Nanobody design against an OmpR/PhoB-type domain from Micromonospora

The nanobody covered a patch on a Micromonospora OmpR/PhoB-type domain-containing protein made up of two loops, the beginning of a helix and some neighboring strand residues. This surface mixed charged side chains with small hydrophobic ones and exposed backbone.

Target sequence: MALGRLVVDQQRQQVSWAGQVLPLTRLERDVLAALASPPLRVWTYQQLYERVWGADYLEDAAAVRSTVKRLRAKLRDANATVAVESARGVGYSLVDANSHGRH

Starting nanobody sequence: QVQLQESGGGLVQAGGSLRLSCKASGITVSGYLMTWYRQAPGKERELVALILTNGKTYTVDSVKGRFTISRDNVQNTVYLEMNNLKPEDTAVYYCNAQDRKGILEYWGQGTQVTVSS

All structures and binding effects described here were computed, and however plausible they look, none was measured. Numbering runs sequentially along each chain and follows no antibody scheme.

In the starting model, nanobody Tyr37 and Gln98 lay against target Arg41, and Glu105 formed a salt bridge with it. CDR2 covered the target's Val42, Ala87, Arg88 and Val90, while Lys101 in CDR3 paired with target Glu50. Each round swapped residues in the template, meaning the best nanobody up to that point.

Round 1. Aspartate went in place of CDR3's Glu105, the salt-bridge partner of target Arg41. The modeled complex suggested tighter binding, and the variant became the template. The bridge persisted, and the backbone of nanobody Asp99 gained a hydrogen bond to target Gln47, while Gln98 lost one to target Arg41. The shorter acid may have let the loop sit more favorably.

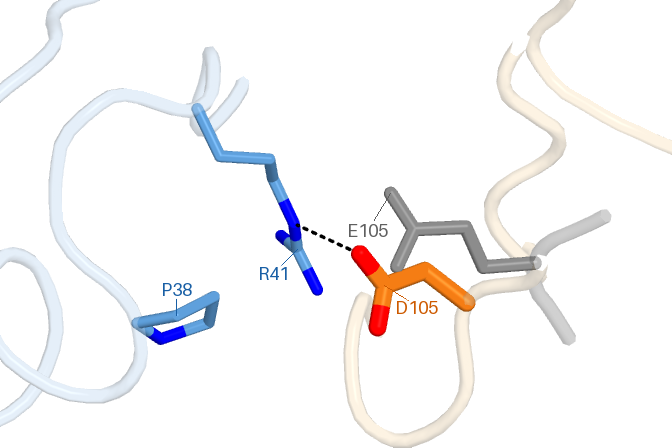
Aspartate in place of Glu105 near target Pro38 and Arg41, with the old side chain gray, the new one orange and target residues blue. The close-ups each come from a single predicted structure, whose polar contacts are dashed; a bond that most other predictions lack is treated as absent in the text.

Round 2. Arginine replaced CDR2's Tyr58, which rested on target Ala87 and Val90, and glutamate replaced Asp105, the partner of target Arg41. Affinity was estimated to be far lower than the template's. Arg58 hydrogen-bonded to the backbone of target Arg88, and Glu105 kept the bridge. Undoing the first swap probably cost something, as may trading an aromatic ring for a positive charge beside a target arginine.

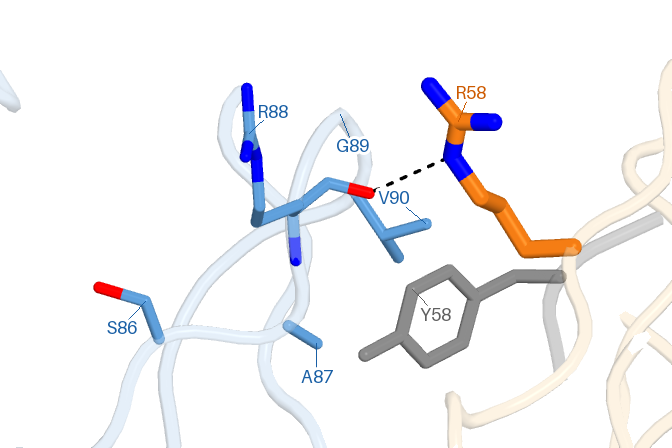
Arginine in place of Tyr58, with target Ser86 through Val90.

Round 3. Phenylalanine took the place of CDR1's Leu33, which grazed target Val42 and Thr44, and tryptophan that of CDR2's Leu50, which sat against target Val42 and Val90. The pair was predicted to reduce affinity sharply. The variant could not be placed reliably on the target; either large ring may have crowded the area around target Val42.

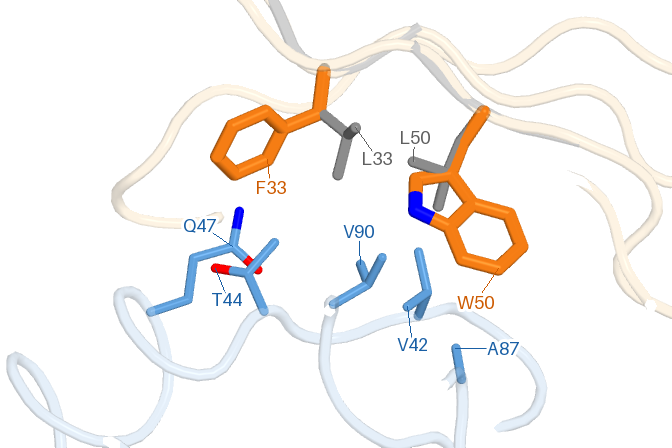
Phenylalanine for Leu33 and tryptophan for Leu50, overlaid on the template's pose near target Val42, Thr44 and Val90.

Round 4. Leucine was tried in place of CDR3's Gln98, which lay against target Arg41 and hydrogen-bonded to target Gln47 and the Val42 backbone. Binding dropped steeply, per the model, and no dependable complex emerged. Leucine is similar in size but its side chain cannot form hydrogen bonds, so the amide was probably what mattered.

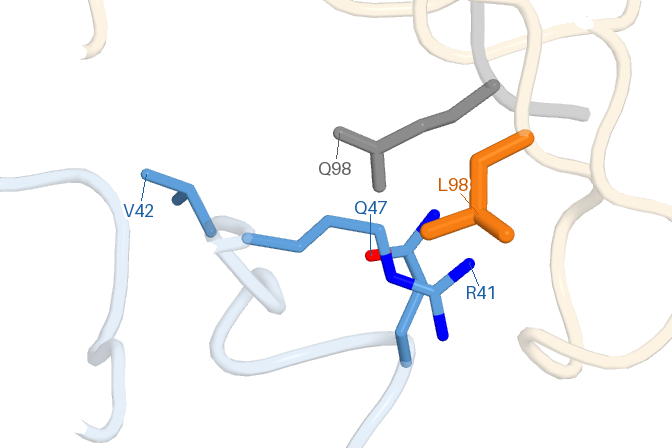
Leucine in place of Gln98, with target Arg41, Val42 and Gln47.

Round 5. Arginine went in place of Leu33, at the fringe of target Val42 and Thr44. The variant seemed, in the prediction, to bind far less strongly than the template, and its position was uncertain. Although the leucine made little contact, a long, charged replacement may have been hard to accommodate so near target Arg41.

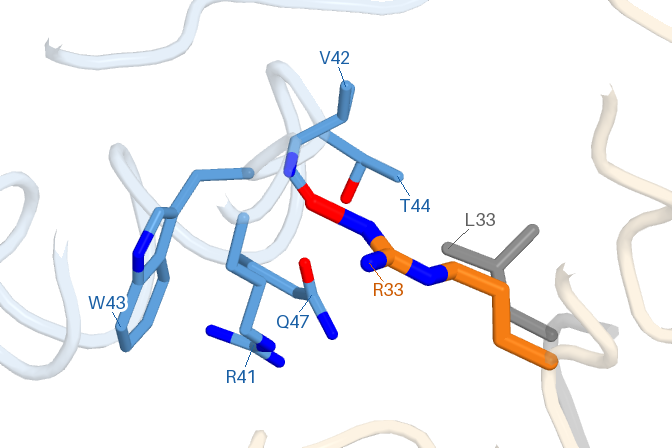
Arginine in place of Leu33, with target Arg41 through Thr44 and Gln47.

Round 6. Alanine replaced both Tyr58, which covered target Ala87 and Val90, and Asp105, which paired with target Arg41. With these swaps the modeled complex seemed much more loosely bound, with no trustworthy arrangement. An aromatic contact and a salt bridge were removed together, so their shares of the loss could not be separated.

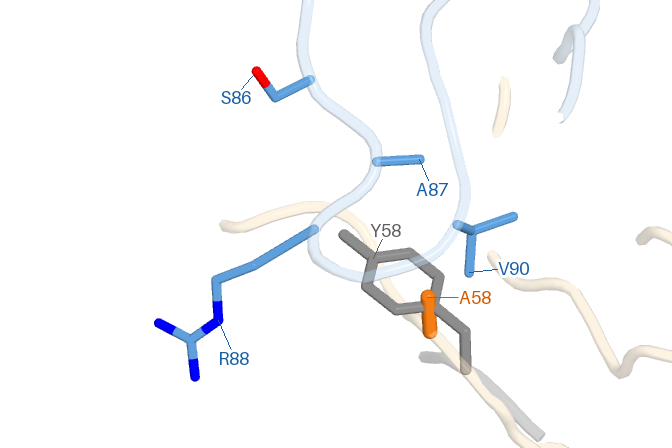
Alanine in place of Tyr58, with target Ala87, Arg88 and Val90.

Round 7. Threonine alone went in place of Asp105, the acid facing target Arg41. Modeling suggested that this loosened binding greatly, and it yielded no credible placement. Threonine is small and polar but uncharged, which pointed to the negative charge as the feature this position needed.

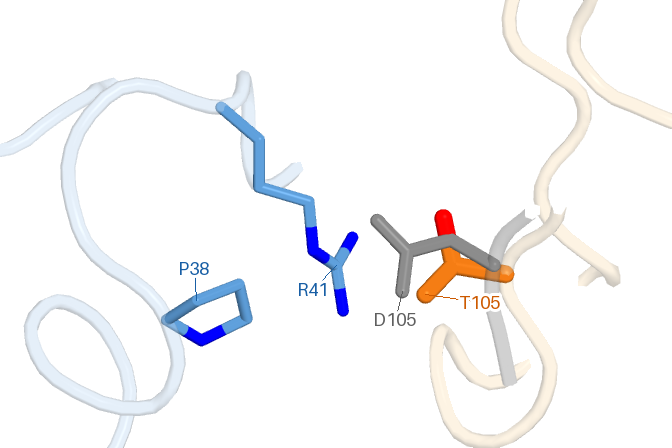
Threonine in place of Asp105, with target Pro38 and Arg41.

Round 8. Valine replaced Leu33, which skimmed target Val42 and Thr44, and threonine replaced Asp105, the partner of target Arg41. Estimated affinity was far below the template's, and the binding geometry was again unresolved. The threonine had done as much by itself, so little could be learned about the valine.

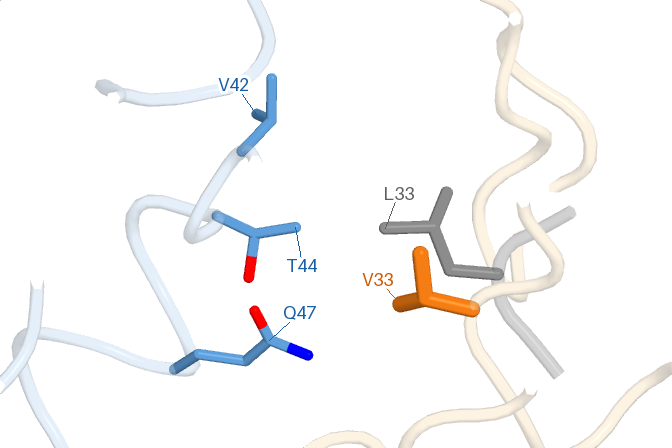
Valine in place of Leu33, with target Val42, Thr44 and Gln47.

Round 9. Threonine took the place of CDR3's Arg100, which formed a salt bridge with target Glu50. The swap was predicted to be roughly neutral and was not kept. Thr100 only brushed target Gln46 and Gln47, and nanobody Glu44 lost its hydrogen bond to target Ser99. The bridge was apparently dispensable, perhaps because neighboring Lys101 could serve the same glutamate.

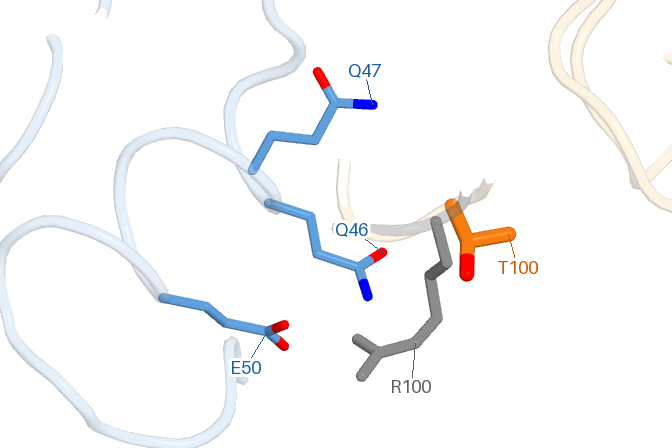
Threonine in place of Arg100, with target Gln46, Gln47 and Glu50.

Round 10. Tryptophan was tried for Tyr58, which lay on target Ala87 and Val90, along with glutamate for Gln98, which engaged target Arg41, Val42 and Gln47. Binding fell heavily, per the model, leaving the orientation in doubt. Glutamate lacks glutamine's hydrogen-bond donor, a possible cause consistent with round 4, but the larger ring may also have contributed.

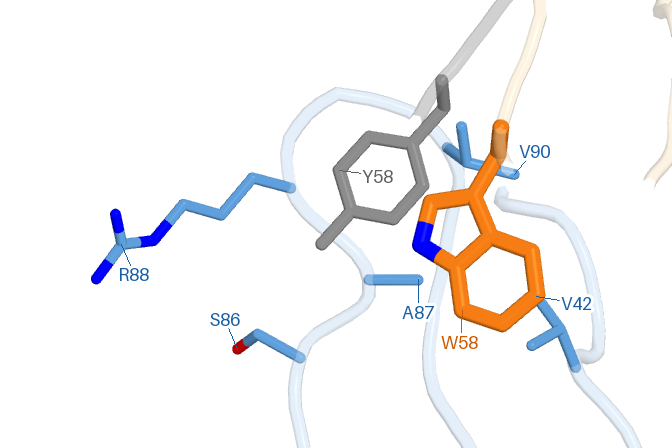
Tryptophan in place of Tyr58, with target Val42, Ala87, Arg88 and Val90.

Round 11. In CDR2, proline replaced Thr53, which had no consistent target contact, and arginine replaced Lys56, which just reached target Gly89. The variant was predicted to bind more strongly and became the template. Arg56 settled against target Gly89 and hydrogen-bonded to its backbone, though nanobody Tyr58 left target Val90 and Arg100 lost its bridge to target Glu50. Pro53 stayed clear of the target but may have stiffened the loop; neither swap could be credited alone.

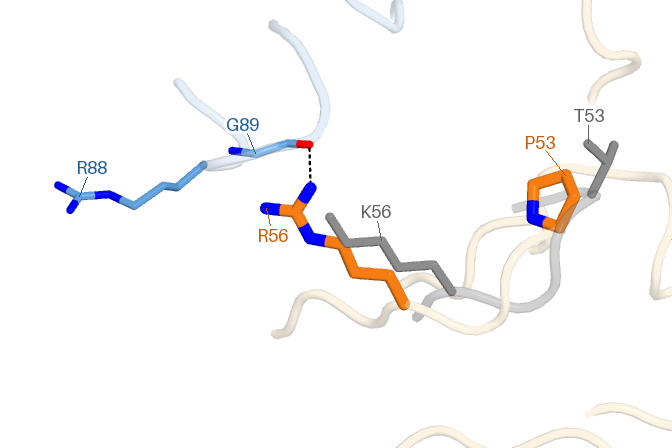
Arginine for Lys56 and proline for Thr53, with target Arg88 and Gly89.

Round 12. Lysine went back in place of Arg56, which bonded to target Gly89, and glutamate in place of Asp105, which paired with target Arg41. The modeled complex seemed more loosely bound. Both replacements kept those contacts, but nanobody Asp99 lost its backbone bond to target Gln47 and Gln98 regained its bond to target Arg41. This mirrored round 1, so the longer acid may explain the decline.

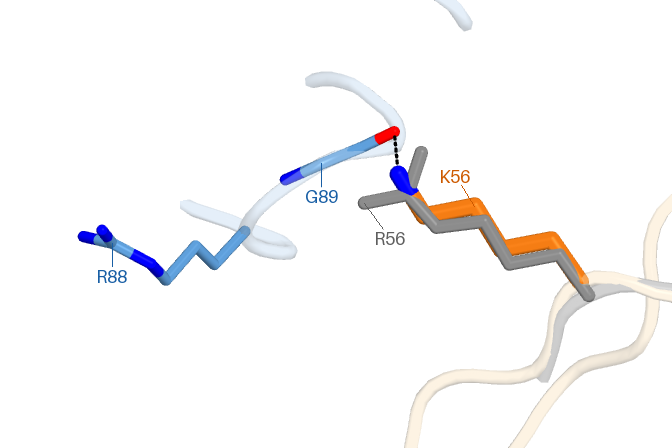
Lysine in place of Arg56, with target Arg88 and Gly89.

Round 13. Arginine replaced both Leu33, in light contact with target Val42 and Thr44, and CDR3's Gly102, whose backbone hydrogen-bonded to target Arg41. The model suggested much looser binding and settled on no convincing complex. Arg33 had already been costly alone, which masked any effect of Arg102.

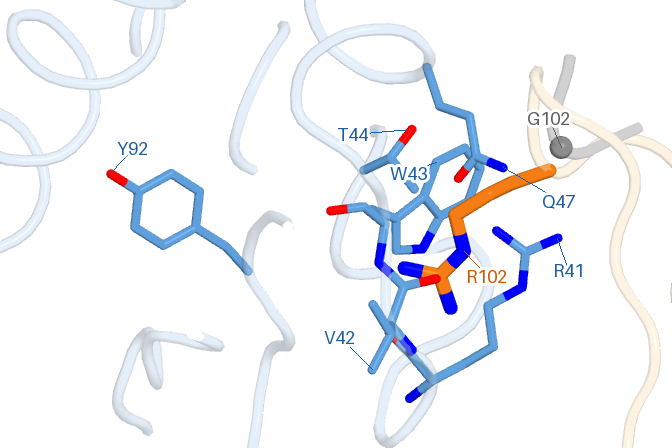
Arginine in place of Gly102, overlaid on the template's pose near target Arg41, Trp43 and Gln47.

Round 14. Isoleucine went in place of Leu33, which grazed target Val42 and Thr44, and aspartate in place of CDR3's Leu104, which grazed target Arg41. Affinity was estimated to be lower than the template's. Ile33 made faint contact with target Thr44 and Gln47, while Asp104 formed no lasting contact despite the nearby arginine. Such marginal changes did not explain the loss.

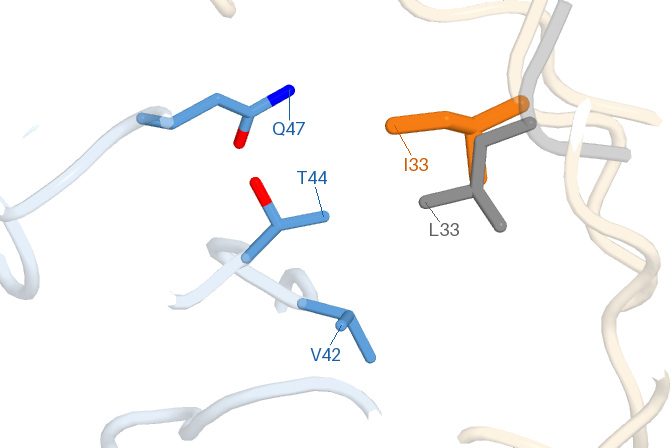
Isoleucine in place of Leu33, with target Val42, Thr44 and Gln47.

Round 15. Isoleucine replaced Leu50, which rested on target Val42 and Val90, and glutamate replaced CDR3's Asp99, whose backbone bonded to target Gln47. The pair was computed to be about neutral, and the template stayed. Both positions kept their contacts. Nanobody Gly102 switched its bond from target Arg41 to Gln47, Ile103 met target Trp43, and Lys101 lost its bridge to target Glu50, so gains and losses may have canceled.

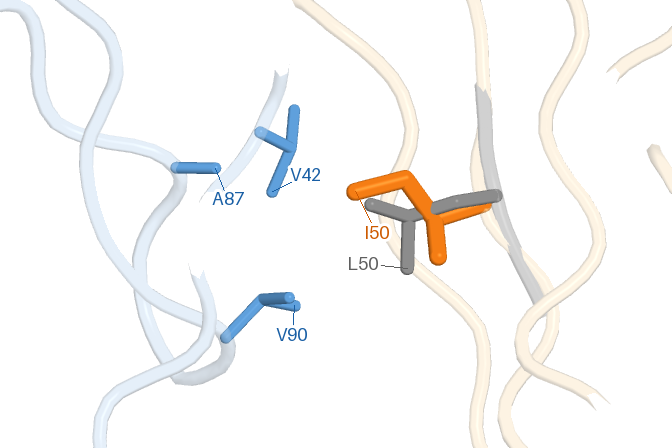
Isoleucine in place of Leu50, with target Val42, Ala87 and Val90.

Round 16. Histidine was tried for Tyr58, which lay on target Ala87 and Arg88 and bonded to the Ser86 backbone, along with aspartate for Gly102, which bonded to target Arg41. Binding dropped, per the model. His58 still covered that stretch, bonding instead to the backbone of target Arg88, but Asp102 had no stable contact and nanobody Lys101 lost target Glu50. Removing the flexible glycine may have distorted CDR3, though the histidine could share responsibility.

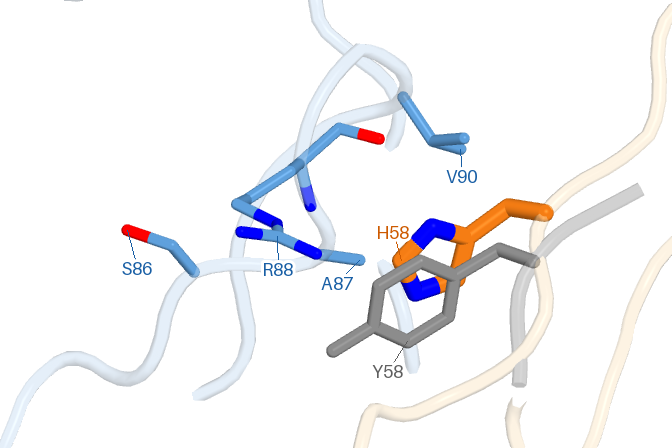
Histidine in place of Tyr58, with target Ser86, Ala87, Arg88 and Val90.

Round 17. Isoleucine alone took the place of Leu50, over target Val42 and Val90. The variant was predicted to bind about as strongly as the template and was not adopted. Ile50 covered the same two valines, and a few added contacts elsewhere brought no clear benefit. Either aliphatic shape apparently suited this hydrophobic spot.

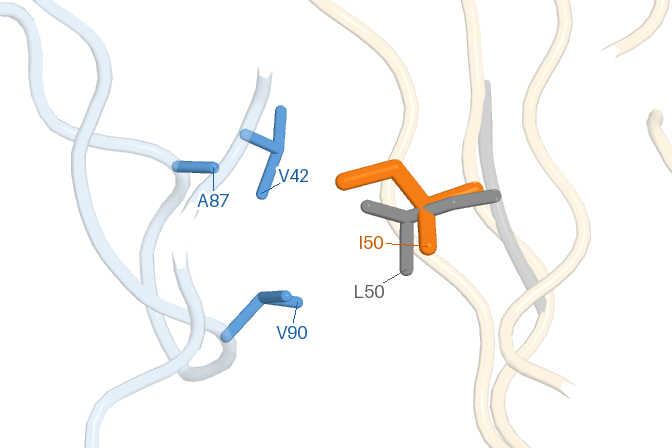
Isoleucine in place of Leu50, beside target Val42, Ala87 and Val90.

Round 18. Arginine replaced Lys101, which paired with target Glu50, and isoleucine replaced Leu104, which brushed target Arg41. The modeled complex seemed more tightly bound, and both swaps were kept. Arg101 retained the salt bridge, Ile104 made no persistent contact, and nanobody Tyr58 returned to target Val90. Arginine's broad charged group may pair better with glutamate, but the swaps were not tested separately.

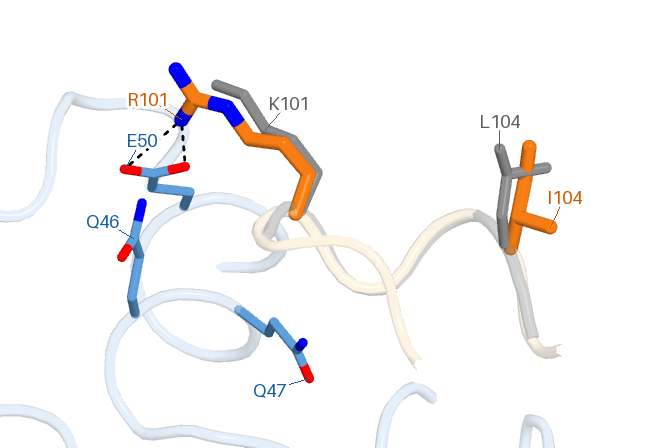
Arginine for Lys101 and isoleucine for Leu104, with target Gln46, Gln47 and Glu50.

The best design overall came from round 18 and carried Pro53, Arg56, Arg101, Ile104 and Asp105 as its changes from the start. It was predicted to bind far better than the starting nanobody, with moderate confidence in the modeled interface.

Final nanobody sequence: QVQLQESGGGLVQAGGSLRLSCKASGITVSGYLMTWYRQAPGKERELVALILPNGRTYTVDSVKGRFTISRDNVQNTVYLEMNNLKPEDTAVYYCNAQDRRGIIDYWGQGTQVTVSS

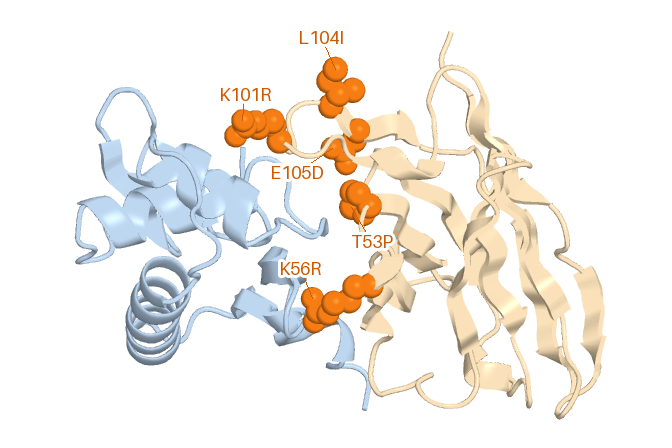
The final complex, with the target pale blue, the nanobody pale orange and the side chains that differ from the start as orange spheres.

The predictions favored a binder organized around target Arg41, Val42 and Gln47. Nanobody position 105 needed an acid, preferably aspartate, and position 98 did best with glutamine's amide, both single-swap findings. Nanobody Tyr37 and the backbones of Asp99 and Gly102 completed this network, while framework Glu44 and Arg45 met target Leu40.

Beside that core, the models favored leucine or isoleucine at nanobody position 50 over the target's two valines. The best design also had Tyr58 across target Ala87, Arg88 and Val90, Arg56 at target Gly89, and Arg101 facing target Glu50, although support for these came only from paired swaps. Nanobody Arg100 appeared replaceable.

The clearest things to avoid were an uncharged residue at nanobody position 105, leucine at 98 and arginine at 33. Large rings at 33 and 50, and any replacement of Tyr58 or Gly102, appeared only in combinations predicted to bind less well, so they remained suspect without being individually ruled out.